Client: The target is an HTH LytTR-type domain-containing protein from Coriobacteriia.

Target sequence: MNVRHIEREGQDEIDVLVTSAPGDQDAAQLVGRLQSFGQMVVGFEPGSIVRRPIPLDELLLIEVRADLVLVRTTDGSELESPLRLYELEEALRGSPVIRASKQVLVNFDKVVSIRPELNRRLLLRLEGGTDVLVTRTYVPNIKRLLGSNPRRN

Starting minibinder: SENERANLAMIERIVAFTKKTLKKMGRDVNPGKPKIVKADGYMTVIVPFKDKKGNVVLTQTATFKLKPEQ

A model of the two together, with the target as the first chain:
């Protein structure tokens, strides 16, 4: 099976081919994940007009605070997005970035544990120790991902 | 070149992502020694991923265009 990864527009394109045994479902799922790997969101450093691209593999979560849309990165940085949360959600459809609540998108690839909370909610623990509450309305988004890629352990 | 160095750094990130992603699926694999080929204005980096027994279970081939050194 030959599978091609096509990244988002940039200065240079890297073509990625994944070769596996026929019928390898893990390889097929990997390709889907690779297709979103090169996606980026754009943010501004605090107090700056300088745009900085943020690769998805460095993104922890996106949240609305005080009417700002803030992108939090794995290194602890926080940048302001020029897009509204719903615009980011739409632009990132098909990626591991999923709506967890009215005000939060979370990168599910950065979730290290999940536990139930009261009132049919979930608490996600992210890499680095950050917790994200998944409110009841958005729990199906998370369960859909769990059903398609269950972890062993 | 700066282009080559940037693309090789990106390929390293892609390899790490592949290992991590497969581990989340229950596949514990390690990247083997990459094979690098430069031909016809392209660089190709071939990375075998091996299970604990040493069997290649997946190969990742990344190709990018080399820019002239100027």
């Amino acid at each position: 099976m030959n599978v091609r990864h096509i990244e988002r527009e940039g200065q240079d394109e890297i073509d990625v081919l994944v070769t596996s045994a026929p019928g390898d479902q893990d390889a097929a799922q990997l390709v889907g994940r690779l297709q979103s790997f090169g996606q980026m969101v754009v943010g501004f450093e605090p107090g700056s007009i300088v745009r900085r691209p943020i690769p998805l593999d460095e993104l922890l979560l996106i949240e609305v605070r005080a009417d700002l849309v803030l992108v939090r990165t794995t290194d602890g940085s926080e940048l302001e997005s020029p897009l509204r949360l719903y615009e980011l959600e739409e632009a990132l459809r098909g990626s591991p970035v999923i709506r967890a609540s009215k005000q939060v998108l979370v990168n599910f690839d950065k979730v290290v544990s999940i536990r139930p909370e009261l009132n049919r909610r979930l608490l996600l623990r992210l890499e680095g120790g950050t917790d994200v509450l998944v409110t009841r309305t958005y729990v199906p988004n998370i369960k859909r991902l769990l059903g398609s890629n269950p972890r062993r352990n | 070149s700066e282009n080559e160095r940037a693309n090789l750094a990106m390929i390293e990130r892609i390899v790490a992502f592949t290992k991590k992603t497969l581990k989340k699926m229950g596949r514990d694999v390690n990247p083997g020694k990459p094979k690098i080929v430069k031909a016809d204005g392209y660089m190709t980096v071939i990375v075998p991923f091996k299970d604990k027994k040493g069997n290649v279970v997946l190969t990742q081939t990344a190709t990018f265009k080399l820019k002239p050194e100027q």

Consultant: All structures and outcomes here come from computation, and none is measured by experiment.

Client: What does Phe17→Tyr/Thr21→Ser/Gly26→Gln do to the binder?

Consultant: Computed binding goes up. In the binder's first helix, Tyr17 keeps phenylalanine's contacts with target Arg33, Leu34 and Phe37, and its hydroxyl adds a hydrogen bond to Asp109. The smaller Ser21 stays against target Arg33 but lets go of Leu30. In the following loop, Gln26 reaches target Leu146, where glycine had no steady partner. The new contacts plausibly help, though no mutation can take sole credit. This becomes the incumbent, the design to beat.

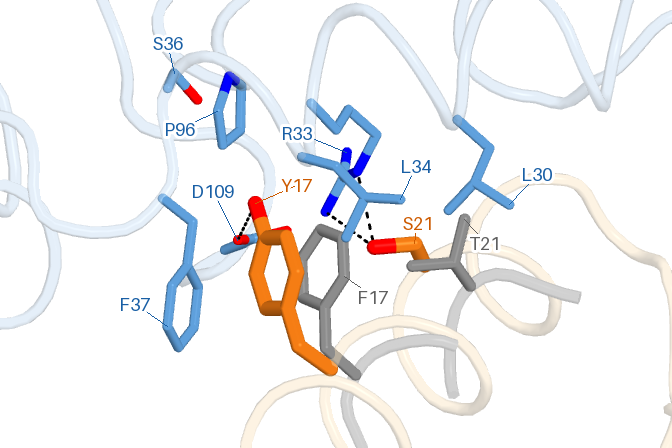
Phe17→Tyr/Thr21→Ser near target Arg33, Phe37 and Asp109, with old side chains gray, new ones orange and target residues blue. Only one of the repeated predictions is pictured each time, with dashes for its possible hydrogen bonds; some don't hold up in repeat predictions, and the text doesn't count them.

Client: How does Lys24→Arg/Gln26→Met compare?

Consultant: It ranks far lower, with no reliable placement on the target. The incumbent's helical Lys24 lies against target Phe108 and Asp109 and hydrogen-bonds to the Val111 backbone, while its Gln26 meets Leu146. Arginine keeps the charge with a bulkier tip, and methionine removes a polar amide, but which matters is unclear.

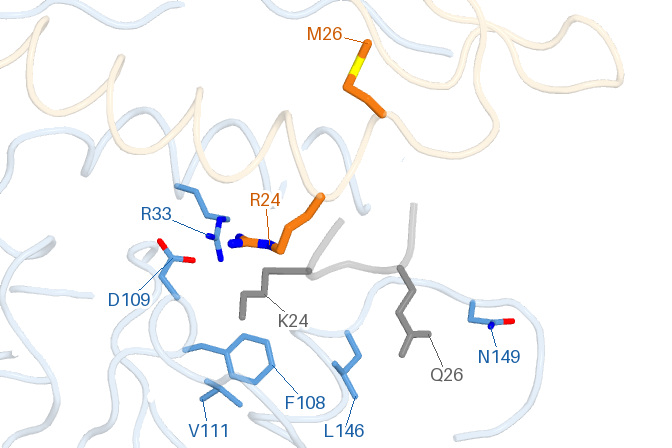
Lys24→Arg/Gln26→Met overlaid on the incumbent's pose, near target Phe108, Asp109 and Leu146.

Client: And Asn7→Ile/Leu58→Trp/Phe64→Tyr?

Consultant: This is a much poorer predicted binder, and its position is uncertain. The binder's helical Asn7 and third-strand Phe64 both touch target Ile14, while Leu58, on the same strand, meets target Leu30. Tryptophan may be too large there, and tyrosine brings a hydroxyl to a hydrophobic contact.

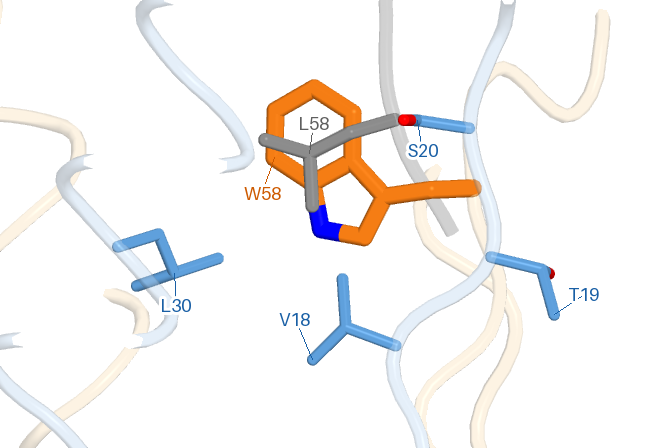
Leu58→Trp beside target Val18, Thr19, Ser20 and Leu30.

Client: What about Ala6→Phe/Tyr17→Lys/Phe64→Trp?

Consultant: Computed binding falls sharply, leaving no trustworthy complex. Binder Ala6 has no steady target contact to lose. Lysine, however, replaces the Tyr17 ring that covers target Leu34 and Phe37, and could be repelled by Arg33. Tryptophan also enlarges the binder's ring beside target Ile14.

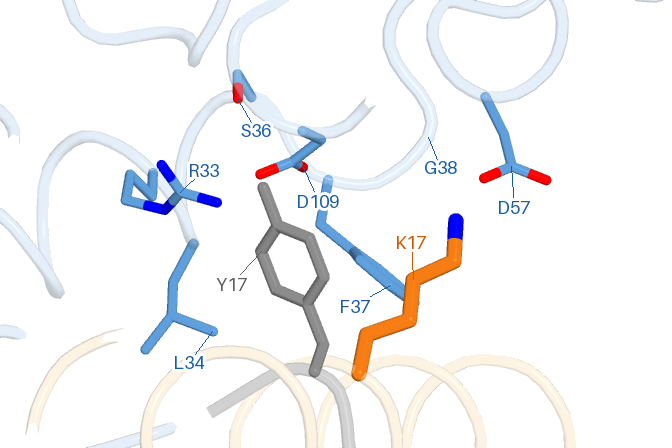
Tyr17→Lys overlaid on the incumbent's pose, near target Arg33, Leu34, Phe37 and Asp109.

Client: Where does Arg13→Phe/Ser21→Thr/Arg27→Glu land?

Consultant: Far below the incumbent, without a dependable binding mode. The binder's helical Arg13 rests against target Phe37, and Ser21 against Arg33. Its loop residue Arg27 forms salt bridges with target Asp24 and Asp26, so glutamate would turn attraction into repulsion. That is my main suspect, particularly as the starting design accommodates Thr21.

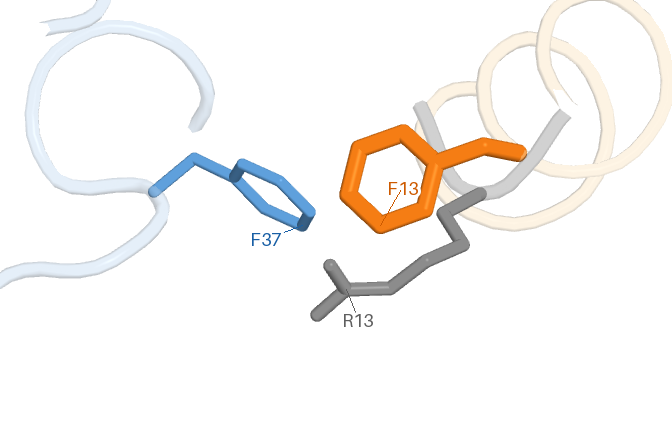
Arg13→Phe overlaid on the incumbent's pose, beside target Phe37.

Client: What comes of Met10→Gln/Arg13→Lys/Gln60→Arg?

Consultant: It is predicted to be strongly deleterious, and the docking is unresolved. In the incumbent, helical Met10 touches target Ile14, Arg13 touches Phe37, and Gln60 on the third strand touches Val16. All these partners are hydrophobic, so a polar amide at binder position 10 and a charge at 60 may suit them badly.

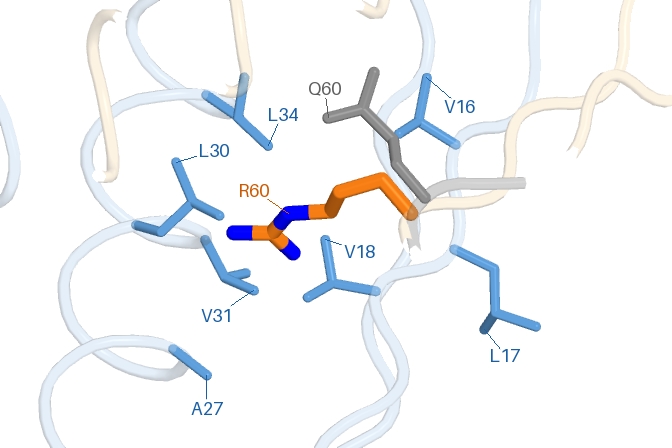
Gln60→Arg overlaid on the incumbent's pose, near target Val16, Val18 and Leu30.

Client: How about Ser21→Asp/Met25→Thr/Thr61→Leu?

Consultant: The candidate is expected to be a much weaker binder, with no settled orientation. Aspartate might seem a good partner for target Arg33, but threonine probably cannot match the reach of the binder's helical Met25 across target Asp26, Gln29 and Leu30. Binder Thr61 pairs with target Leu17 through its backbone, so leucine's effect there is hard to read.

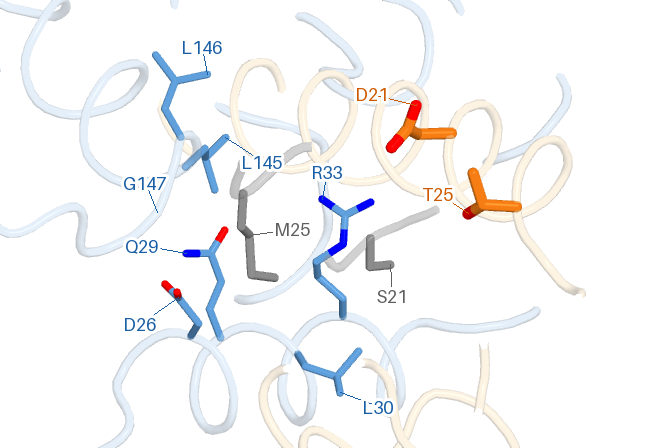
Met25→Thr/Ser21→Asp overlaid on the incumbent's pose, near target Gln29, Leu30 and Arg33.

Client: What happens with Arg13→Ile/Thr63→Gly/Phe64→Tyr?

Consultant: It ranks far lower and cannot be placed reliably. Binder Thr63 hydrogen-bonds to target Asp15, backbone to backbone, and flexible glycine could loosen that strand pairing. The binder residues touching target Phe37 and Ile14 change too, so the cause stays open.

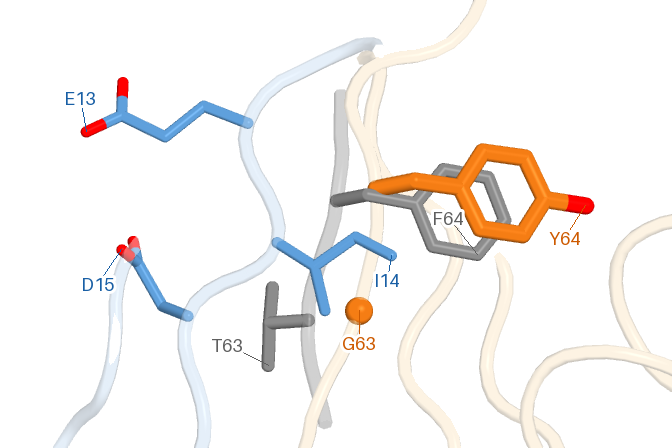
Phe64→Tyr/Thr63→Gly overlaid on the incumbent's pose, beside target Glu13, Ile14 and Asp15.

Client: And Lys24→Ile/Gln26→Tyr?

Consultant: Computed binding drops steeply, and no convincing arrangement emerges. Isoleucine cannot make binder Lys24's side-chain hydrogen bond to the target Val111 backbone, and tyrosine puts a large ring where Gln26 meets target Leu146. Neither difference is established as the cause.

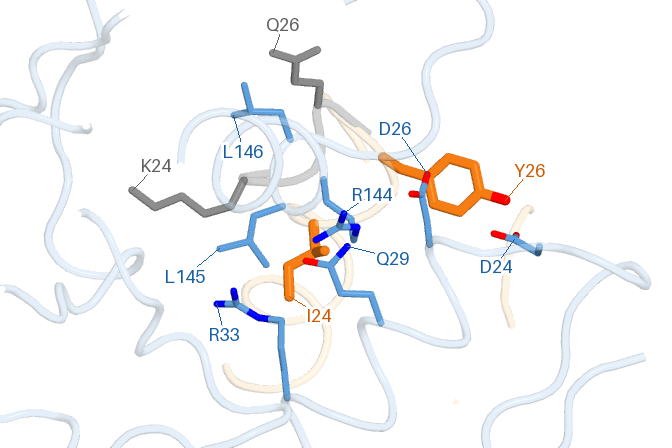
Lys24→Ile/Gln26→Tyr overlaid on the incumbent's pose, near target Arg33, Leu145 and Leu146.

Client: How does Ile11→Val/Tyr17→Phe/Met25→Lys fare?

Consultant: It is a poorer predicted binder. Helical Val11 still touches target Ile14, and Phe17 keeps the ring's contacts but loses the hydrogen bond to target Asp109. Lys25 hydrogen-bonds to target Gln29 while giving up Leu30, which binder Leu58 also releases. New salt bridges, from binder Arg13 to target Asp57 and from binder Lys20 to target Glu127, apparently do not compensate.

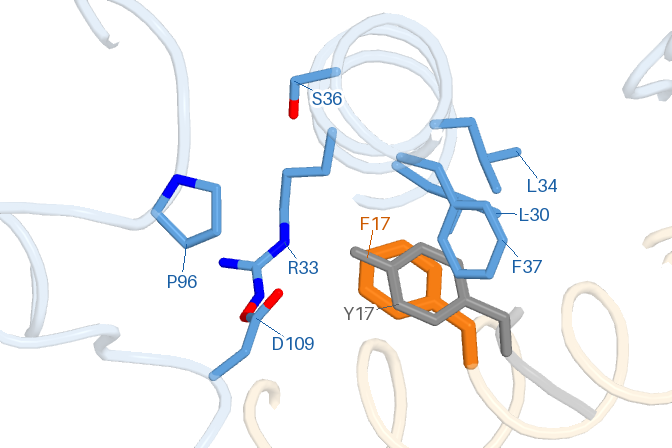
Tyr17→Phe beside target Arg33, Leu34, Phe37 and Asp109.

Client: What about Val57→Arg/Phe64→Leu/Lys65→Met?

Consultant: These third-strand mutations together are predicted to be strongly deleterious. Arg57, like valine, only grazes the target, Leu64 still meets target Ile14, and Met65 gains a contact with target Gln11. Elsewhere, binder Asn7, Lys24 and Gln26 lose their links to target Ile14, Val111 and Leu146, respectively. With other contacts forming, these shifts hardly explain so large a drop.

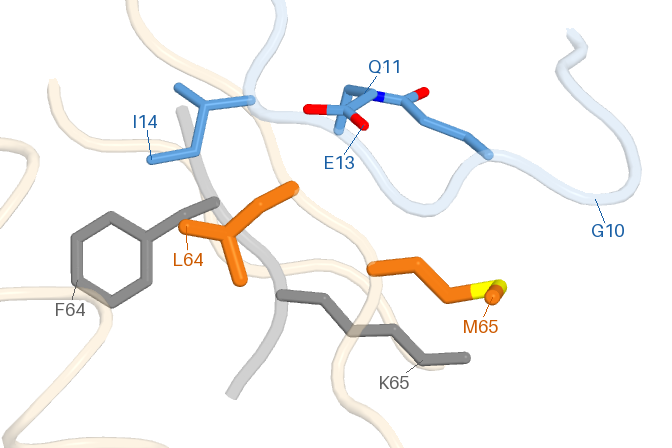
Phe64→Leu/Lys65→Met near target Gln11, Glu13 and Ile14.

Client: What does Ile11→Arg/Ile14→Val do?

Consultant: Computed binding goes down a long way, and the complex is ill defined. On the binder's helix, Ile11 touches target Ile14, while the binder's own Ile14 touches target Phe37. Adding charge at one hydrophobic contact and shortening the side chain at the other could undermine this face.

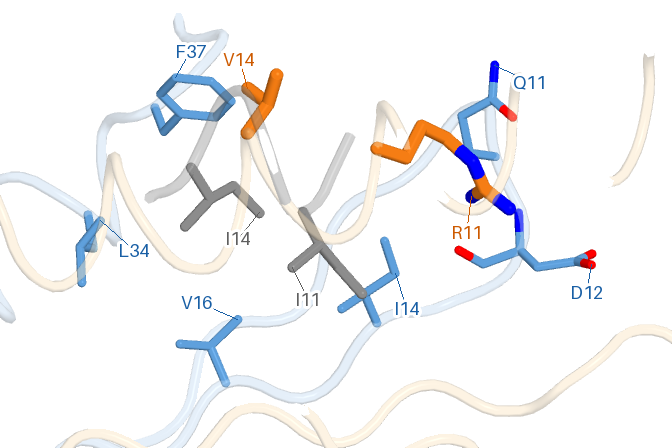
Ile14→Val/Ile11→Arg overlaid on the incumbent's pose, near target Ile14, Val16 and Phe37.

Client: And Ile11→Glu/Ser21→Val/Val57→Ile?

Consultant: Again it ranks far lower, with no credible placement. Glutamate is another charge in place of the binder isoleucine beside target Ile14, suggesting that charge of either sign is unwelcome there. Valine also removes the binder's hydroxyl beside target Arg33, while Val57 has only glancing contacts to lose.

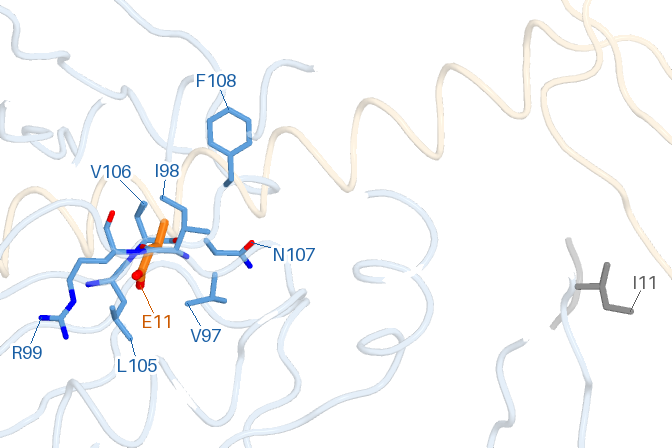
Ile11→Glu overlaid on the incumbent's pose, with target Val97, Arg99 and Phe108 among the residues drawn.

Client: Where does Arg13→Ile/Leu58→Arg stand?

Consultant: It is expected to be a far weaker binder, and its docking is doubtful. Isoleucine shortens the binder side chain lying against target Phe37. Arginine replaces a hydrophobic strand contact with target Leu30 by a charged group, which seems the likelier problem.

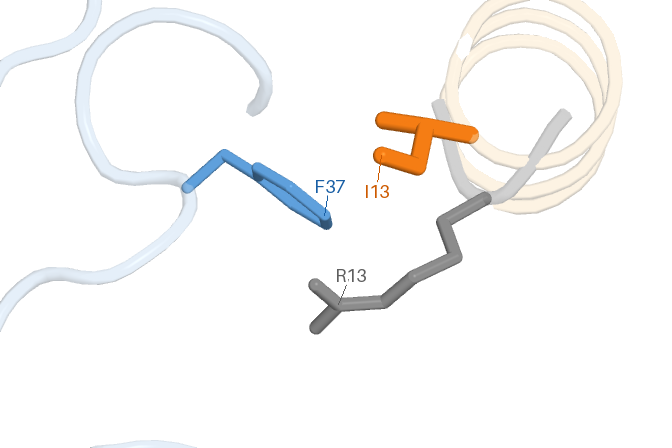
Arg13→Ile overlaid on the incumbent's pose, beside target Phe37.

Client: What comes of Arg13→Glu/Ile14→Leu/Lys67→Ile?

Consultant: This is a better predicted binder. Leu14 keeps the contact with target Phe37, while Glu13 only brushes that ring. Ile67, in the binder's tail, gives up lysine's salt bridge with target Asp12. Leucine may fit better or favor the helix, but the contacts do not explain the gain. All three mutations carry forward into the new incumbent.

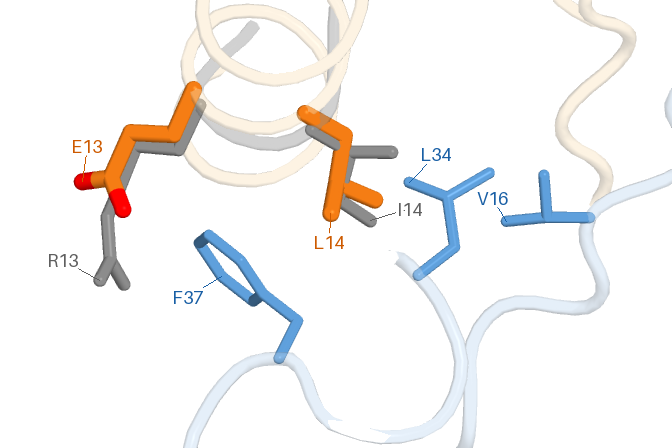
Ile14→Leu/Arg13→Glu near target Val16, Leu34 and Phe37.

Client: How does Glu13→Arg/Gln26→Gly compare with that?

Consultant: Computed binding goes down. Arg13 restores fuller contact with target Phe37. However, the incumbent's Gln26 now rests against target Pro150, and glycine only skims nearby Asn149 and Arg151. Losing that loop contact may be costly, or glutamate may be preferable at binder position 13; this pair cannot separate the two.

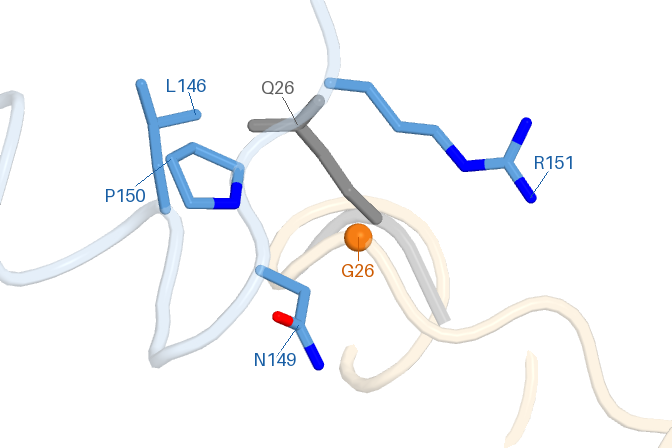
Gln26→Gly near target Leu146, Asn149, Pro150 and Arg151.

Client: What about Lys24→Thr/Gln60→Leu?

Consultant: It is expected to be a stronger binder. Thr24 sits against target Phe108, giving up lysine's contact with Asp109 and hydrogen bond to Val111, so that bond appears dispensable. Binder Lys20 now hydrogen-bonds to the target Asp109 backbone. Leu60 keeps glutamine's contact with target Val16, and its hydrophobic side chain plausibly suits that partner better. Both mutations join the incumbent.

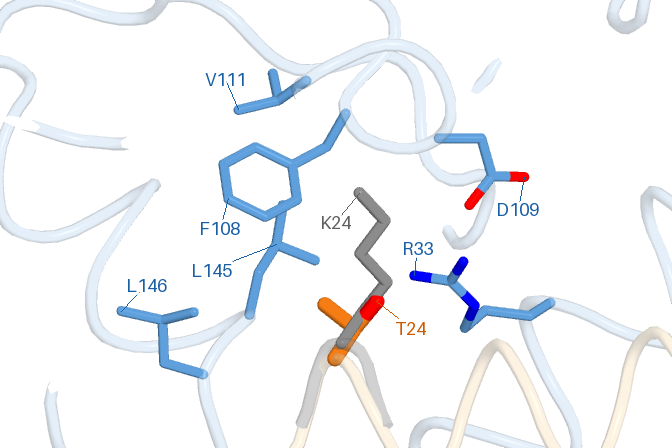
Lys24→Thr near target Phe108, Asp109 and Val111.

Client: And Arg27→Asn/Leu58→Phe/Ala62→Phe?

Consultant: The combination ranks far lower. Asn27 retains a hydrogen bond to target Asp26 but loses arginine's salt bridges. On the binder's strand, Phe58 keeps target Leu30 but trades Val18 and Ala27 for Ser20, while Phe62 presses against target Ile14 and Val16, which alanine only grazes. Binder Tyr17 also loses its hydrogen bond to target Asp109. The added rings may displace the helix, compounding the lost charge pairing.

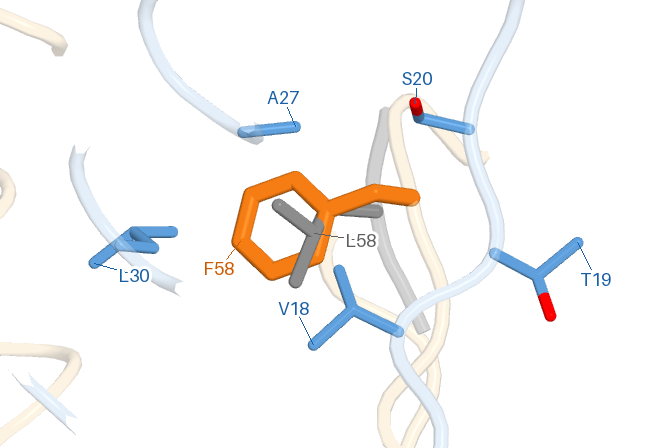
Leu58→Phe near target Val18, Ser20, Ala27 and Leu30.

Client: Which design is best overall?

Consultant: The one carrying Arg13→Glu/Ile14→Leu/Phe17→Tyr/Thr21→Ser/Lys24→Thr/Gly26→Gln/Gln60→Leu/Lys67→Ile. It is a far better predicted binder than the start, with a confidently modelled interface.

Its sequence is: SENERANLAMIEELVAYTKKSLKTMQRDVNPGKPKIVKADGYMTVIVPFKDKKGNVVLTLTATFKLIPEQ

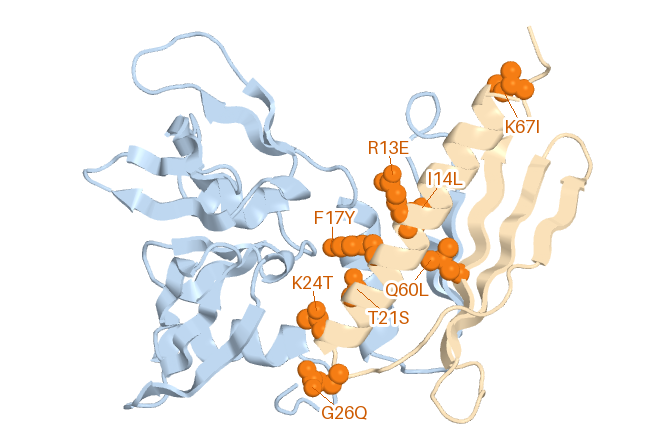
The final complex, with the target pale blue, the binder pale orange and side chains that differ from the start as orange spheres.

Client: What does this target want from a binder?

Consultant: The predictions favor a strand and a helix sharing a hydrophobic surface, though mutations come in groups, so individual preferences are inferences. Binder Thr59, Thr61 and Thr63 pair through their backbones with target Thr19, Leu17 and Asp15. Alongside them, medium-sized Leu58 covers target Val18, Ala27 and Leu30, Leu60 meets Val16, and Phe64 meets Ile14.

On the binder's helix, the favored choices are hydrophobic Met10 and Leu14 against target Phe37, and long Met25 against Leu30. Tyr17 supplies both a ring for target Phe37 and a hydroxyl for Asp109. Small, polar Ser21 hydrogen-bonds to target Arg33, and Thr24 touches Phe108. In the binder's loop, Gln26 reaches target Pro150 and the Arg151 backbone, while positively charged Arg27 pairs with target Asp24 and Asp26.

The predictions argue against charges at binder positions 11, 17, 58 and 60, aromatic rings at 58, and glycine in the paired strand. They also discourage replacing Met25, Arg27 or Phe64, since every candidate that does so ranks lower.